Researcher: The starting design is a 68-residue minibinder against FabG, the 3-oxoacyl-[acyl-carrier-protein] reductase from Actinomycetes. How does it sit?
The target sequence is: MDVLVNNLGVFGPAEALQISDAEWRRYFEVNVLAGVRLTRAYLPGMTDRGWGRIQYIASDSAIAVPAEMIHYGMSKTALLSVARGFAKEAAGSGVTVNSVIAGPTHTGGVRDFVYELVDRDLPWDEAQRAFMREHRPQSLLQRLIEPHEIANMVAYLSSPLASATTGAALRVDGGFVDSIVP
The starting binder is: DDDAEITVRRTGDGITVDSDRDIDDDDELEFLLGLLLAEIWPNATVTVRAISDDDDDDASVLLISISN

Backbone model:
């Protein structure tokens, strides 16, 4: 086992003052600790072989915390720290550990959601741009990210080419987060 | 489908893709990663295995092995 990609996460809206302790714990268990357990299981073997790549898929919500999902935001911010911590544990071993901060991405469900909010008669390219302008104005890309654009960063970080990148939080968010660095 | 295994190998000027099942929209990341890594790692066999949470098909762990 050479590469581990943790792409874990439940999400859903909740009023901040109504989120129970149990829901806070559940988001931490599913979104954070599951990846920690797998890293604990696989990292020793990678360090023994002197090579490995570990990634945590976070979200722009780790930095631009959504008011309607603060527990999700907490869990995704935690992944940035987890990745940094495991990069320190792997220091000098040839194993790298990073997080990937993904932005709004074109999935089938998102396409349907866009058409619920904009003119159903628009061609897709026009529909998504109208959606981004109206509902995601912070984005610099002003279109949805395609899945292959996230995959490009993940593939690079998984490859021998990314030998100098570790302990980092790397944005593929279309510029949605309004900062120069995470 | 929660668990998929996609094997990608670069052979000469071509690429072969083997899957333990039909590749669909839920397998797109696994397939794309297999192709991209096979381009980066010449003469290697790339095996991508996805393990999904039974409660949420959008969440997965990718286990990737590189072999010659």
């Amino acid at each position: 086992m050479d590469v581990l990609v943790n792409n874990l996460g439940v999400f859903g809206p909740a009023e901040a003052l109504q989120i129970s302790d149990a829901e806070w714990r559940r988001y931490f268990e599913v979104n954070v600790l599951a990846g920690v357990r797998l890293t604990r299981a696989y990292l020793p073997g990678m360090t023994d072989r002197g090579w490995g790549r570990i990634q945590y898929i976070a979200s722009d919500s780790a930095i631009a915390v959504p008011a309607e999902m603060i527990h999700y935001g907490m869990s995704k911010t935690a992944l940035l720290s987890v990745a940094r911590g495991f990069a320190k544990e792997a220091a000098g071993s040839g194993v790298t550990v990073n997080s990937v901060i993904a932005g709004p991405t074109h999935t089938g469900g998102v396409r349907d959601f866009v058409y619920e909010l904009v003119d159903r008669d628009l061609p897709w390219d026009e529909a998504q741009r109208a959606f981004m302008r109206e509902h995601r104005p912070q984005s610099l890309l002003q279109r949805l990210i395609e899945p292959h654009e996230i995959a490009n960063m993940v593939a690079y970080l998984s490859s021998p080419l990314a030998s100098a990148t570790t302990g980092a939080a790397l944005r593929v968010d279309g510029g949605f987060v309004d900062s120069i660095v995470p | 489908d929660d668990d998929a295994e996609i094997t990608v190998r670069r052979t000469g000027d071509g690429i072969t893709v083997d899957s333990d099942r039909d590749i669909d929209d839920d397998d797109e990341l696994e397939f794309l990663l297999g192709l991209l890594l096979a381009e980066i790692w010449p003469n290697a066999t790339v095996t991508v295995r996805a393990i999904s949470d039974d409660d949420d098909d959008d969440a997965s762990v990718l286990l990737i092995s590189i072999s010659n």

Modeller: Every structure and binding effect here is computed, and none is measured. The binder's fourth strand pairs with a target strand, with backbone hydrogen bonds from binder S60, L62, I64 and I66 to target N7, V5, V3 and D2. The binder's first helix lays L29, L32, L33, L36, L37 and I40 along the target helix spanning P147 to S158. Just beyond, binder W41 rests against target W51, S159 and P160.

Researcher: The first round swaps E28Q+L36N+A59Y+I64M into the binder. What happens?

Modeller: The set is predicted to be damaging, with no reliable placement on the target. The original residues touch, respectively, target P147, A151 and A155, L8, and V3. Polar asparagine may suit the alanine patch poorly, but no swap can be singled out.

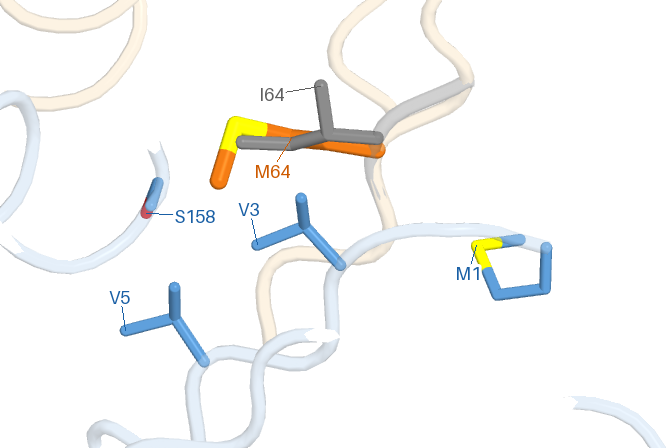
Binder swap I64M near target M1, V3, V5 and S158, with the old side chain gray, the new one orange and target residues blue. Only one of the repeated predictions is pictured each time, with dashes for its possible hydrogen bonds; the text goes by what most predictions agree on, which may be fewer bonds.

Researcher: What about D53N+D58T?

Modeller: The pair is predicted to be harmless, but no gain. Binder position 53 has no lasting contact either way, and 58 still only grazes target N7, so these loop charges seem dispensable.

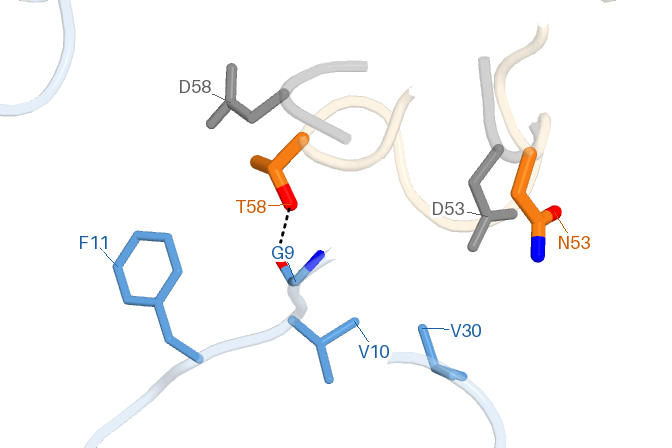
Binder swaps D58T and D53N, with target G9, V10, F11 and V30.

Researcher: And W41S+D58T+I64M?

Modeller: That version is predicted to bind worse, and its position becomes uncertain. Serine cannot cover target W51, S159 and P160 as tryptophan does, and flexible methionine may fit target V3 less well than isoleucine. Since D58T is tolerated in the previous round, those two are likelier causes.

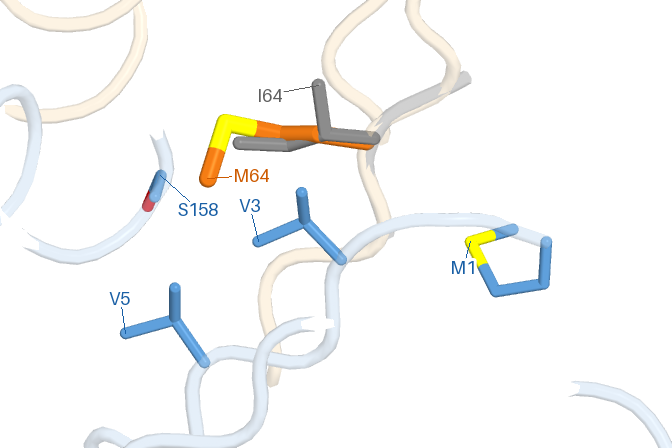
Binder swap I64M beside target M1, V3, V5 and S158.

Researcher: What does L29E do alone?

Modeller: It is predicted to be harmful. The leucine lies against target A151, and with glutamate the complex has no dependable arrangement. A nonpolar surface probably offers nothing to repay burying a charge.

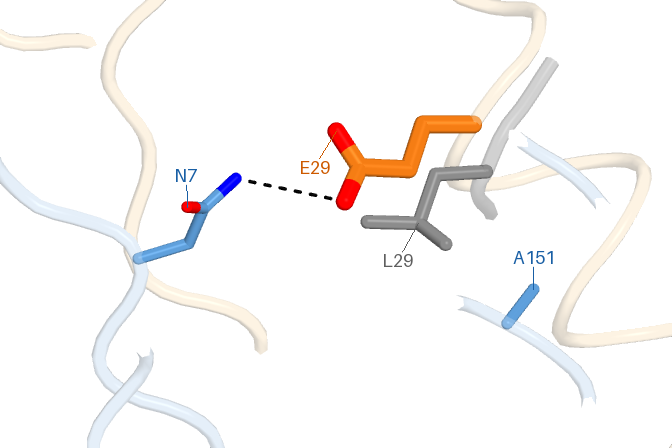
Binder swap L29E near target N7 and A151.

Researcher: Next is L36F+D53E+L63G+I64V.

Modeller: Together they are predicted to be damaging, again without a trustworthy pose. Glycine removes the side chain touching target M1 and Y42 and tends to weaken strands. Phenylalanine might crowd target A151 and A155, and valine offers target V3 less surface. Their effects can't be separated.

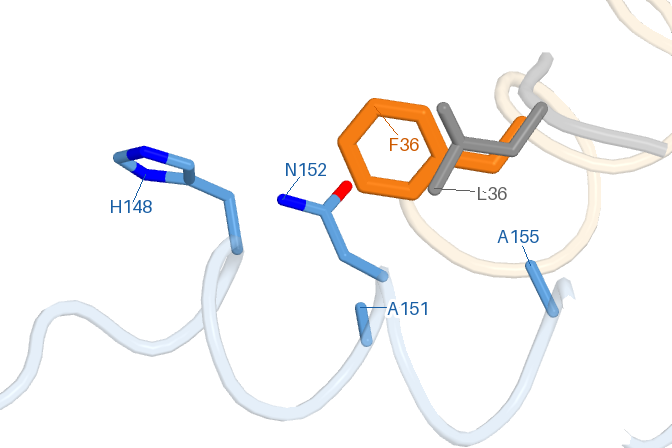
Binder swap L36F facing target H148, A151, N152 and A155.

Researcher: How does D53S+S60T+S65R fare?

Modeller: It is predicted to be tolerated, leaving the start as the running best. Binder T60 keeps the backbone bond to target N7, R65 merely brushes target M1 and D2 as serine does, and position 53 stays unengaged.

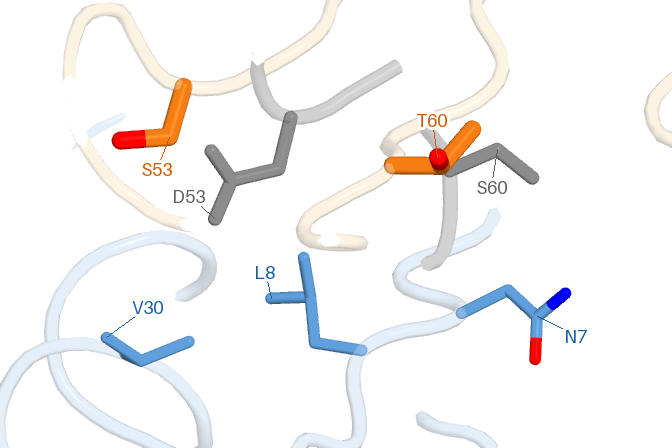
Binder swaps S60T and S53's replacement of aspartate, with target N7, L8 and V30.

Researcher: And W41Y?

Modeller: This swap is predicted to be helpful, and it enters the running best. Tyrosine gives up contact with target W51, keeps target S159 and P160, and adds a hydrogen bond to the backbone of target S158. A ring with a hydroxyl seems suited to a helix end, where backbone groups are often free.

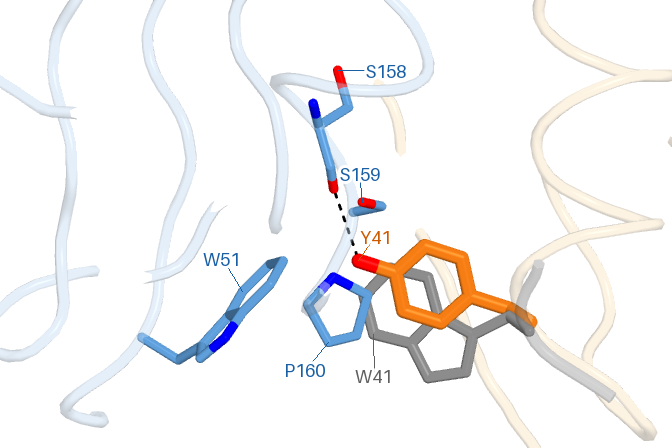
Binder swap W41Y among target W51, S158, S159 and P160.

Researcher: On that background, what about L36M+L37E+L62E?

Modeller: It is predicted to bind far worse, with no credible docking. The leucines at 36 and 37 cover target A155, and the one at 62 lies against target V5. Putting charge into both nonpolar patches is the likely problem, though methionine's share is unknown.

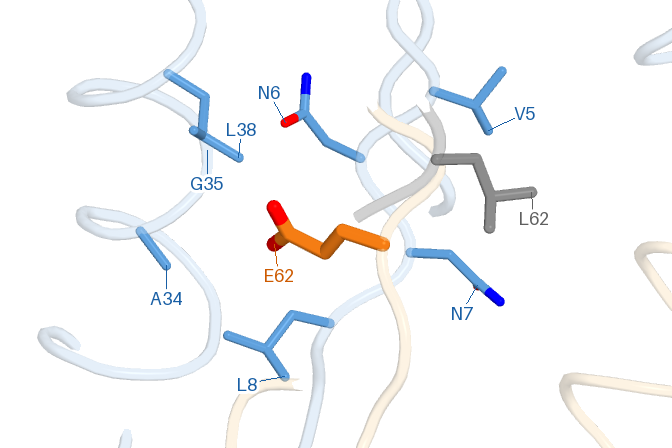
Binder swap L62E near target V5, N6, N7, L8 and L38.

Researcher: Then L32A+S60F+L63F+S65D?

Modeller: The combination is predicted to be neutral and isn't kept. Binder F63 adds target L4 and L38 to the leucine's contacts, and F60 leans on target N7. However, binder A32 loses target P147 and A151. Binder D65 bonds to the backbone of target M1 but sits near the like charge of target D2, and binder E28 nears target E146. Gains and costs may cancel.

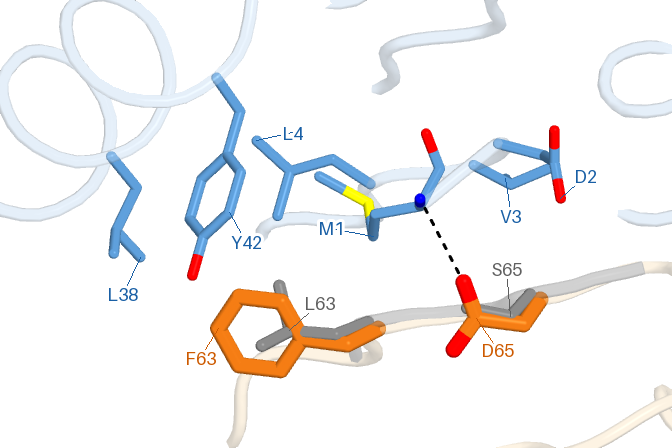
Binder swaps L63F and S65D, with target M1, D2, V3, L4, L38 and Y42.

Researcher: What if L32A comes with L29F instead?

Modeller: L29F+L32A is predicted to be advantageous, and both carry forward. Where leucine touches only target A151, binder F29 also reaches target V5, I150 and V154. Binder A32 retains just target H148, while binder L36 gains target N152. The ring plausibly fills a nonpolar hollow between strand and helix, perhaps with alanine making room, but L29F is never tried alone.

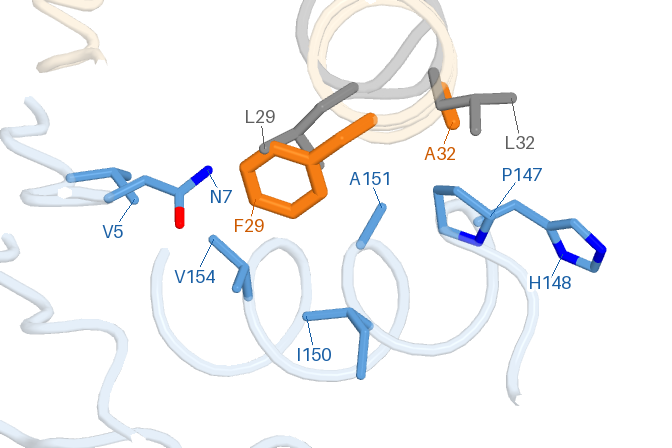
Binder swaps L29F and L32A, with target V5, P147, H148, I150, A151 and V154.

Researcher: How about D53M+A59S+L63F?

Modeller: The design is predicted to bind better and becomes the running best. Binder M53 reaches target L8, which the aspartate does not. Binder S59 trades its contact with target L8 for a hydrogen bond to the backbone of target G9. Binder F63 again spreads over target M1, L4, L38 and Y42. Each could contribute, evidently enough to offset binder F29 slipping off target V5.

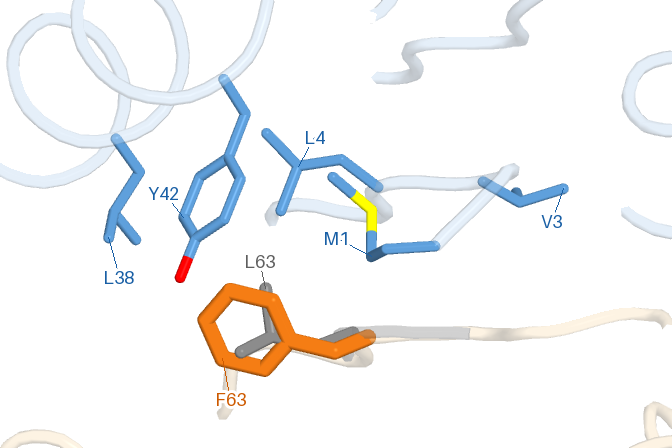
Binder swap L63F against target M1, V3, L4, L38 and Y42.

Researcher: And F29Y+L36T+L62M?

Modeller: These swaps are predicted to be severely damaging. Binder Y29 loses target V154 and T36 loses target A151, while M62 keeps its hold on target V5. Further away, binder Y41 loses its bond to target S158, and binder F63 leaves target L38. Hydroxyls in the nonpolar helix contact may unsettle the whole fit, though neither is isolated.

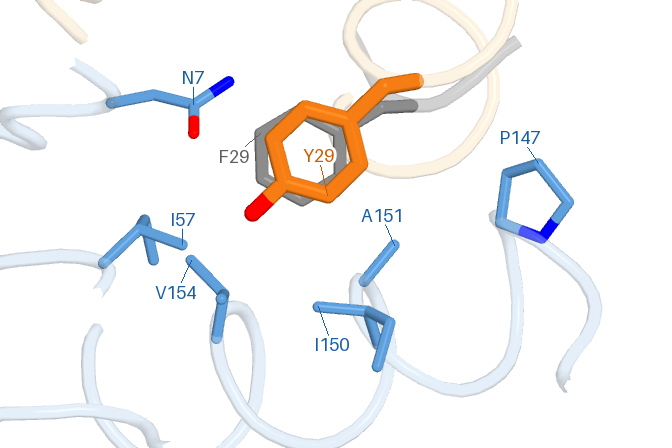
Binder swap F29Y near target P147, I150, A151 and V154.

Researcher: What comes of D1S+T16R+I51V+S60Y?

Modeller: The set is predicted to be helpful, and all four join the running best. Binder Y60 keeps the backbone bond to target N7 and adds ring contact and another hydrogen bond there. Binder I66 also settles against target D2. The other swapped positions have no steady contact, so tyrosine is the natural candidate, although indirect effects remain possible.

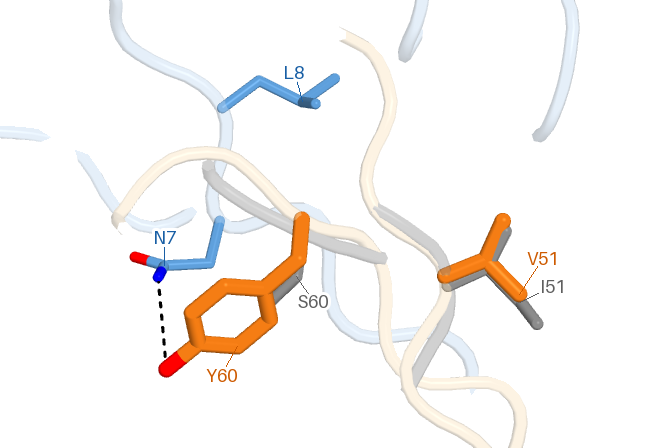
Binder swaps S60Y and I51V, with target N7 and L8.

Researcher: What about Y60F+I66T?

Modeller: That pair is predicted to be harmful. Phenylalanine still touches target N7 but lacks the extra hydrogen bond. Threonine keeps the backbone bond to target D2 but loses isoleucine's packing there, and binder F63 drifts from target L38. Either swap could be responsible.

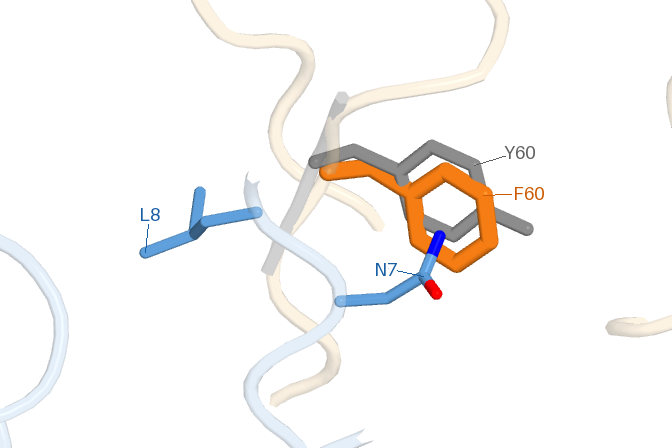
Binder swap Y60F beside target N7 and L8.

Researcher: And A50V?

Modeller: It is predicted to be advantageous and is kept. The contacts don't explain why: neither residue steadily touches the target, and binder I66 even loses its packing with target D2. Valine favors strands, so it might stabilize the binder's third strand.

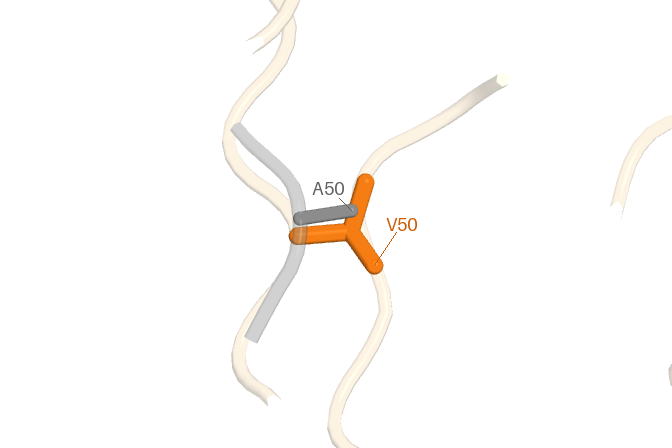
Binder swap A50V, with no target residue close enough to draw.

Researcher: Which design is best overall?

Modeller: That last one, which has a confidently modelled interface and is predicted to bind far better than the start. It carries D1S+T16R+L29F+L32A+W41Y+A50V+I51V+D53M+A59S+S60Y+L63F.
Its sequence is: SDDAEITVRRTGDGIRVDSDRDIDDDDEFEFALGLLLAEIYPNATVTVRVVSMDDDDDSYVLFISISN

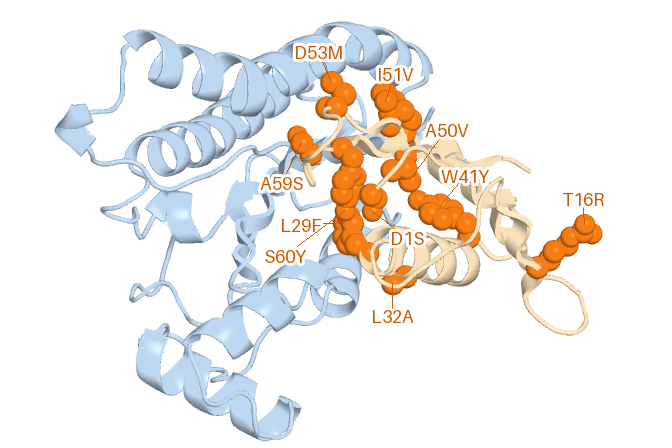
The final complex, with the target pale blue, the binder pale orange and side chains that differ from the start as orange spheres.

Researcher: So what does this target want from a binder?

Modeller: The predictions favor a paired strand beside a nonpolar helix face. On the strand, binder positions 60, 62, 64 and 66 supply backbone bonds, with nonpolar V61, L62, F63 and I64 covering target V3, L4, V5, L8, L38 and Y42. Tyrosine at binder 60 lies against target N7, though its extra hydrogen bond is absent from the final model.

On the binder helix, they favor phenylalanine at 29 with alanine at 32, plus leucines at 33, 36 and 37 and isoleucine at 40, covering the target from I150 to S159. In the binder's loops, tyrosine at 41 and serine at 59 reach target backbone, and methionine at 53 meets target L8. The clearest thing to avoid is negative charge at binder 29. With less certainty, because these swaps come in groups, avoid charge at 37 and 62, small polar residues at 36, tyrosine at 29, and stripping the large side chains from 41 or 63.